# Fitting a helical minibinder to a DUF4254 domain-containing protein

The chemical problem here is to cover a strip of greasy helical surface while accommodating the charged and polar side chains along its rim. The target is a DUF4254 domain-containing protein from Chloroflexota, and the binder is an 80-residue minibinder. None of these binders has been made or assayed, so every structure and every effect on binding is a prediction.

Target sequence: MAKTPEVVILIDKTTSRYQAEIAEIDKQLQGMADLALQDWLLLEACKDYDTIELDDNIVGKARRKQWKALRDKKRNLEKMLVALQDLRQVAAAPEGEKLRKKFEQELEKYQ

Starting binder: MKKKKKKKKKKFLKEFAEIFTKSAKYAIKIKDPEALKLLILLFKAFREELGGDEDIHNEFTEAFNEIVANNLDEFKEKKQ

Predicted complex (target, then binder):
């Protein structure tokens, strides 16, 4: 049974870490969607009530900024996952035997 | 036989350089030091094989320069 190349092992570790980050971001995005629905329902209930002047614009701006940051991060992680899959395939190709051996030599210098 | 093997190696190196460049750009945007370290080690491993193909060498060198410029401190601290 052939030993898994170190370059492939490290790529797979990074892939797993990014998949976990995306799952966490998805949980945060779902939580923000639930809170946005609650805010909308509260505003509808208060439409005929002139005594309430909350900083809805400030809360909405901060929430939209955080949401956009999470979506942008998720998008970059997803694109990197595709790139890592392609890199894994090419790094494991038969033509890459010398690359894999040299990578292990370089890795040993940093341990 | 030699021509076919040499052509197949050149195709491999070109494909690797393109994929490496894409990986480096996203790793920089994500600012993940572990991914950048992986890519730096891959660059060092591959530079010997880039040889006399100037187009592949320039593309690969540009990607490496972006990685180093954005992560110089990470590269230095591992000398300890």
């Amino acid at each position: 049974m052939a030993k898994t190349p170190e370059v492939v092992i490290l790529i797979d570790k990074t892939t797993s870490r990014y998949q976990a980050e995306i799952a966490e971001i998805d949980k945060q995005l779902q939580g923000m969607a639930d809170l946005a629905l609650q805010d909308w329902l509260l505003l509808e209930a208060c439409k005929d009530y002139d005594t309430i002047e909350l900083d809805d614009n400030i809360v909405g701006k901060a929430r939209r900024k955080q949401w956009k940051a999470l979506r942008d991060k998720k998008r970059n992680l997803e694109k990197m996952l595709v790139a890592l899959q392609d890199l894994r395939q090419v790094a494991a190709a038969p033509e890459g035997e010398k690359l894999r051996k040299k990578f292990e030599q370089e890795l040993e210098k940093y341990q | 036989m030699k021509k076919k093997k040499k052509k197949k190696k050149k195709k491999f190196l070109k494909e690797f350089a393109e994929i490496f460049t894409k990986s480096a750009k996203y790793a920089i945007k994500i600012k993940d030091p572990e991914a950048l370290k992986l890519l730096i080690l891959l660059f060092k491993a591959f530079r010997e094989e880039l040889g006399g193909d100037e187009d592949i060498h320039n593309e690969f060198t540009e990607a490496f320069n972006e990685i180093v410029a954005n992560n110089l401190d990470e590269f230095k601290e591992k000398k300890q």

The binder meets the target with two helices. The first runs from target E95 past V90 and L87 to M80 and Y18. The second lies across target L10, I11, F103 and L107, with K102 and E106 alongside. Each candidate is a single edit to the working design, the best binder so far, and is compared with it.

## F12->I

With F12->I, the model finds the binder much less likely to bind. The phenylalanine, on the first helix, rests against target V90 and the loop residues A93, E95 and G96. Isoleucine reaches only E95, while binder E15 and I19 lose target V90 and binder K22 loses target A83. The broad ring appears to seat this whole stretch of helix in a way that a shorter, branched side chain cannot. F12 stays.

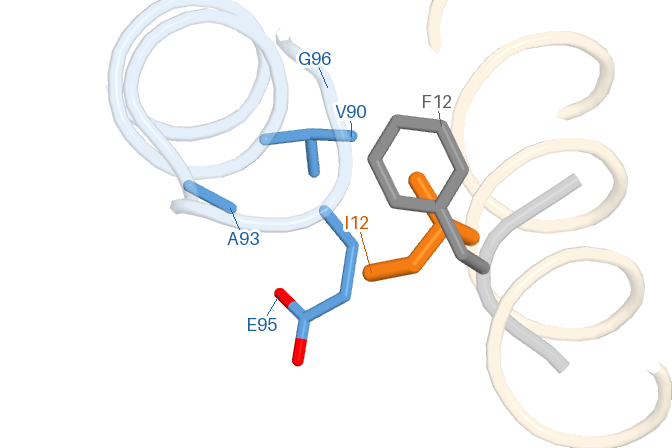
F12->I beside target V90, A93, E95 and G96, with the old side chain gray, the new one orange and target residues blue. In every panel, a dashed line is a polar contact in that particular model; only those that persist from model to model count as bonds in the text.

## E15->D

Shortening this first-helix side chain with E15->D leaves the predicted chance of binding about the same. Glutamate leans on target V90, whereas aspartate, with the same charge and one methylene fewer, makes no lasting contact. That touch seems dispensable, but nothing is gained and E15 remains.

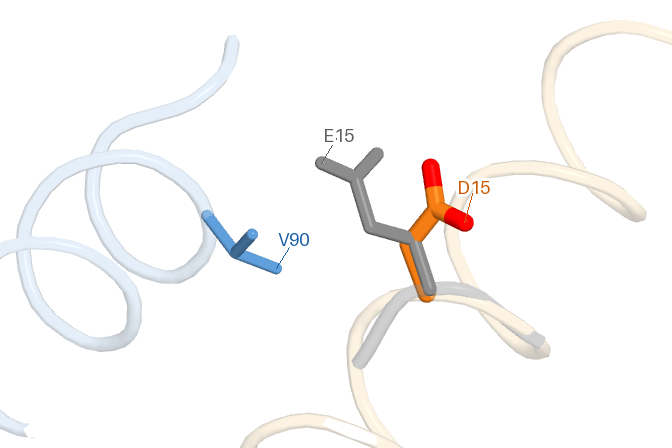
E15->D near target V90.

## I19->A

I19->A makes the binder more likely to bind, by the model. Isoleucine contacts target D86, L87 and V90. Alanine gives up V90 but keeps the others, and binder S23 gains a hydrogen bond to the backbone of target A83. The smaller residue may let the first helix settle closer, and alanine also favors helical structure. This candidate becomes the working design.

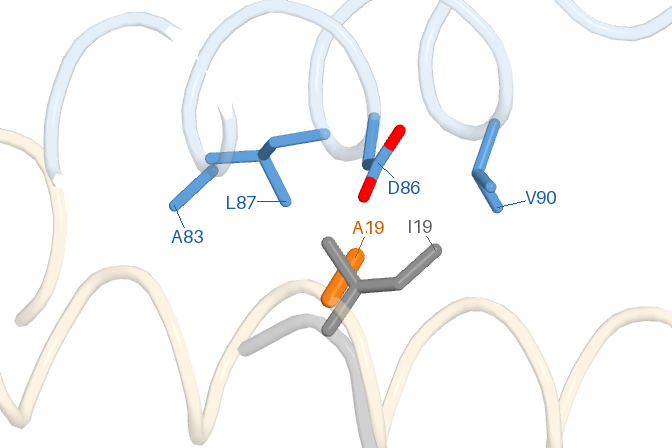
I19->A with target A83, D86, L87 and V90.

## K37->I

On the second helix, K37->I is no more or less likely to bind in the model. Lysine and isoleucine both lie against target Y110. The hydrocarbon stem of lysine probably already supplies what this contact needs, and the edit is not kept.

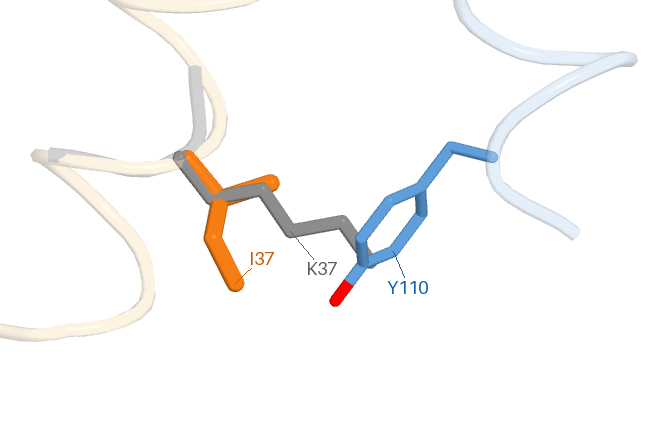
K37->I next to target Y110.

## F16->A

F16->A has little effect on the computed likelihood of binding. The first-helix ring touches target L87, V90 and L99, and alanine retains only V90. Binder L42 now reaches target L99, however, so neighboring side chains may be compensating. Binder K37 also loses target Y110. The working design keeps F16.

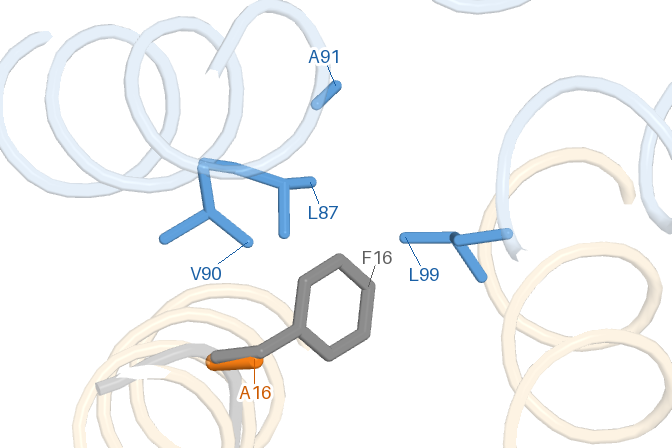
F16->A among target L87, V90, A91 and L99.

## A45->W

The A45->W candidate is far less likely to bind, according to the model. Alanine sits on the second helix, directly against target K102 and F103. With tryptophan the binder cannot be placed reliably, so there are no new contacts to interpret. An indole is plausibly too big for the gap, and A45 stays.

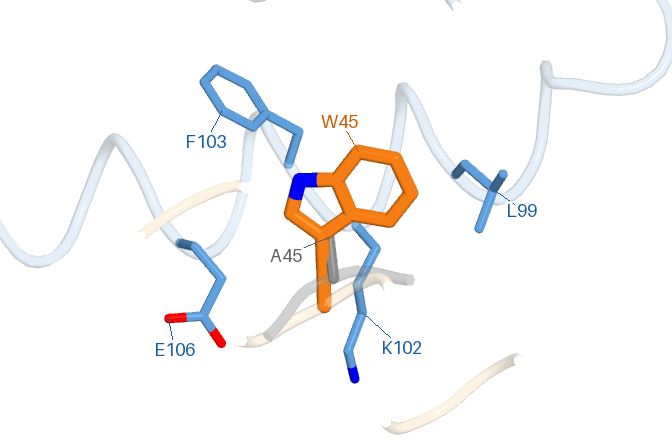
A45->W with target L99, K102, F103 and E106.

## E34->Y

Predicted binding is essentially unchanged by E34->Y. Near the start of the second helix, glutamate only grazes target R17, and tyrosine does the same. An aromatic ring can stack against arginine, but this one makes no substantial contact. The edit is dropped.

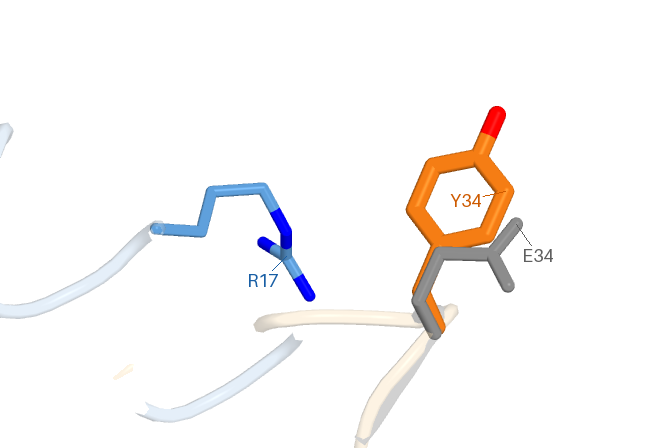
E34->Y near target R17.

## F12->Q

F12->Q leaves the binder less likely to bind, by the model. Glutamine touches target E95 and hydrogen-bonds to its backbone, but gives up V90, A93 and G96. The hydrogen bond from binder S23 disappears, as does the contact between binder L42 and target L87. As with isoleucine, the likely cost is the lost coverage of the ring, which a new hydrogen bond does not repay. F12 is retained.

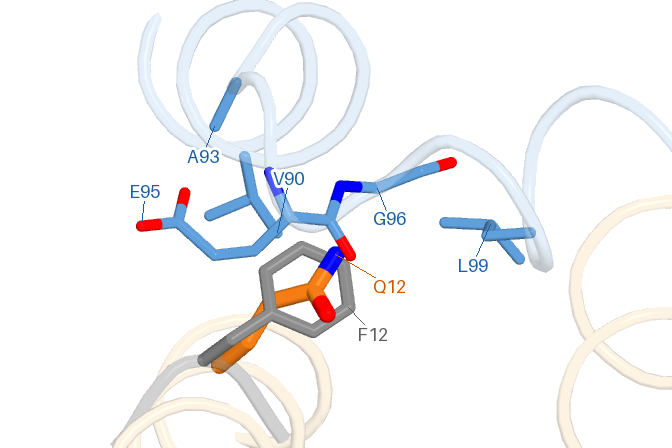
F12->Q with target V90, A93, E95, G96 and L99.

## I30->Y

The model rates I30->Y as less likely to bind. At the end of the first helix, isoleucine nestles among target Y18, N76, L77 and M80. Tyrosine keeps Y18 and L77, reaches K73 and hydrogen-bonds to target E21, but leaves N76 and M80. The longer side chain seems to trade a snug fit for polar partners farther out. I30 stays.

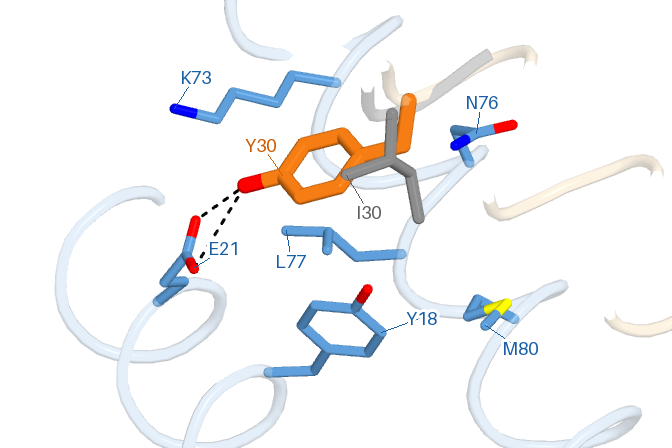
I30->Y among target Y18, E21, K73, N76, L77 and M80.

## A45->V

With A45->V, the binder is about as likely to bind as before, by the model. Valine keeps target K102 and F103 and adds L99 and E106, and binder K44 forms a salt bridge with target E106. Meanwhile binder K37 loses target Y110 and binder E48 loses packing against target K102. There appears to be room for a small branched residue, with gains and losses balancing. The edit is not carried forward.

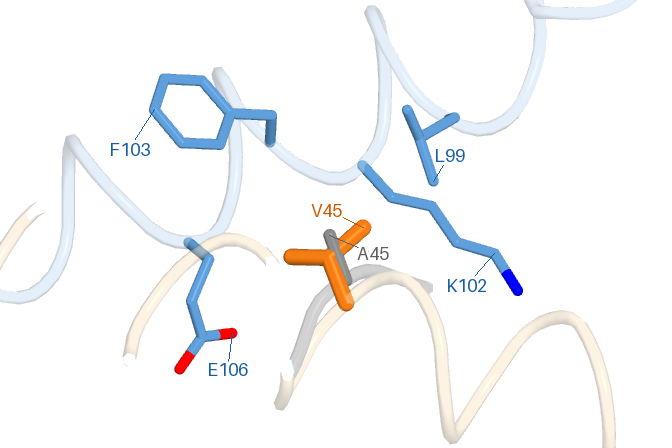
A45->V beside target L99, K102, F103 and E106.

## A45->E

A45->E lowers the modelled likelihood of binding. Glutamate still touches target K102 and F103, but brings its negative charge close to target E106. Binder L41 loses target E106 and L107, and binder K37 loses target Y110. Repulsion probably nudges the helix away, despite the nearby lysine. Taken with tryptophan and valine, this suggests a position for something small and uncharged, and alanine remains.

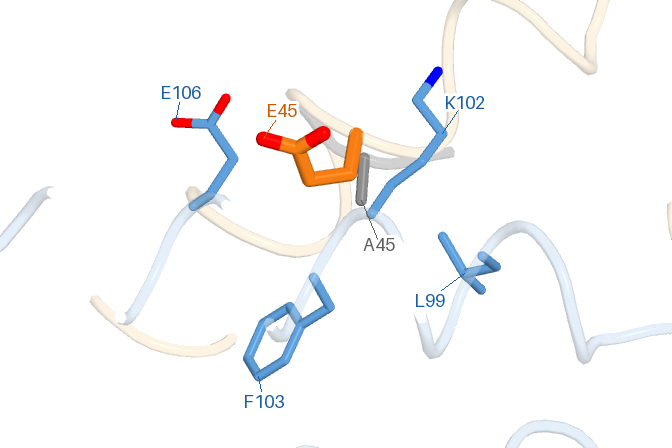
A45->E facing target L99, K102, F103 and E106.

## I30->L

Swapping isomers with I30->L makes no appreciable difference to predicted binding. Leucine contacts target Y18, N76, L77 and M80, just as isoleucine does, although binder S23 loses its hydrogen bond. Given the tyrosine result, size and aliphatic character seem to matter more than where the chain branches. The working design keeps I30.

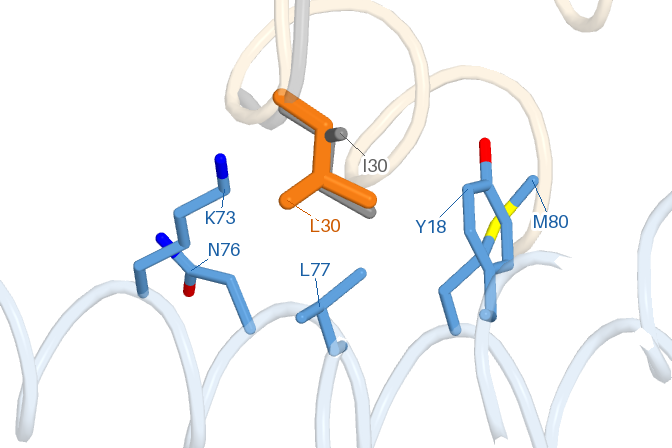
I30->L with target Y18, K73, N76, L77 and M80.

## F46->A

After F46->A, the binder is more likely to bind, by the model. The second-helix phenylalanine lies against target L99, which alanine scarcely reaches. Binder E48 moves away from the like charge of target E106, but also loses packing against target K102, and the S23 hydrogen bond goes. Relief of crowding or repulsion may help, though the contacts do not clearly explain the gain. The edit joins I19->A in the working design.

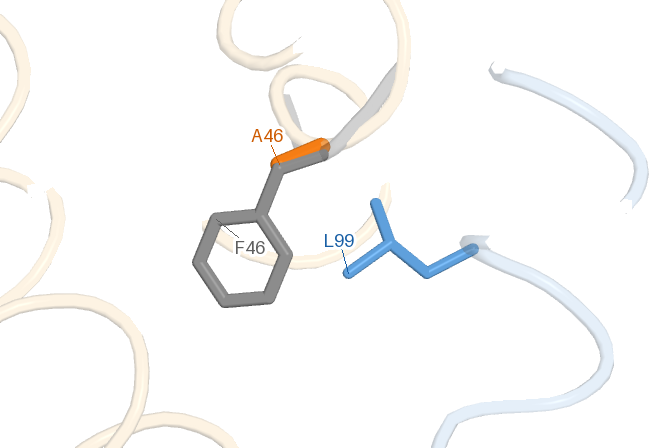
F46->A beside target L99.

## F16->N

F16->N makes the binder much less likely to bind in the model. Asparagine keeps target V90 but loses L87 and L99, and binder E48 again approaches target E106. Alanine lost the same contacts harmlessly, so their loss alone is not the explanation. A polar amide may suit this greasy patch poorly, and asparagine is a weak helix former. Alternatively, F16 may matter more now that F46 is gone, since alanine was tried with that ring present. F16 stays.

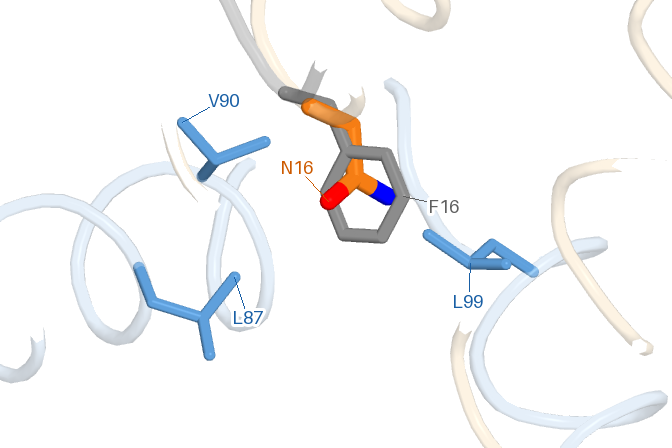
F16->N against target L87, V90 and L99.

## L42->F

Enlarging the side chain with L42->F gives a candidate the model finds less likely to bind. Leucine, mid-way along the second helix, meets target V7, L87 and F103. Phenylalanine keeps these and adds I11, A91 and L99. Elsewhere binder A27 gains target M80, while binder I30 loses target Y18. The ring may shift the binder out of its best fit, so touching more surface need not help. L42 is retained.

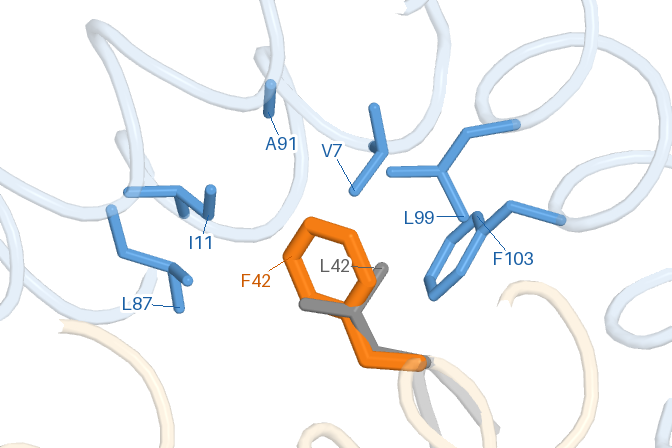
L42->F among target V7, I11, L87, A91, L99 and F103.

## K78->L

K78->L leaves the computed prospects of binding about level. Lysine, on the fourth helix, has no persistent target partner, whereas leucine reaches target Y110. This peripheral contact apparently adds little, and the edit is not kept.

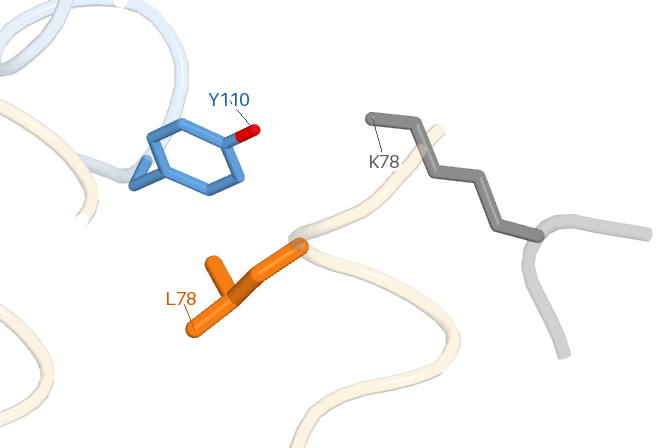
K78->L near target Y110, with the old binder superimposed on the new pose.

## The resulting design

The best design overall is I19->A + F46->A. It is predicted to be more likely to bind than the starting binder, and its interface is modelled with confidence.

Final binder: MKKKKKKKKKKFLKEFAEAFTKSAKYAIKIKDPEALKLLILLFKAAREELGGDEDIHNEFTEAFNEIVANNLDEFKEKKQ

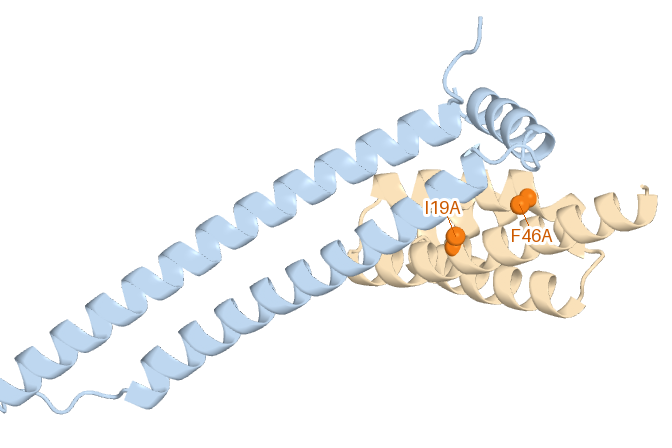
The whole final complex, with the target pale blue, the binder pale orange and the side chains changed by I19->A + F46->A as orange spheres.

## What this target wants

The predictions favor a broad aromatic ring at binder position 12, covering target V90 and the adjoining loop, and medium-sized aliphatic residues at 30 and 42. Position 16 is safest as phenylalanine, since alanine was tolerated only in a design that still had F46. Alanine is favored over the original bulky residues at 19 and 46, and position 45 suits alanine or valine.

Binder L38 and L41 complete the nonpolar face against target F103, and Y26 covers target M80. At the rim, binder K8 pairs with target E95, and binder D32 and E34 with target R17. Of these positions only 34 was varied, with little predicted effect, as was also true at 15, 37 and 78.

The model argues against replacing the ring at 12, against asparagine at 16, against aromatic bulk at 30, 42 or 45, and against a negative charge at 45 beside target E106.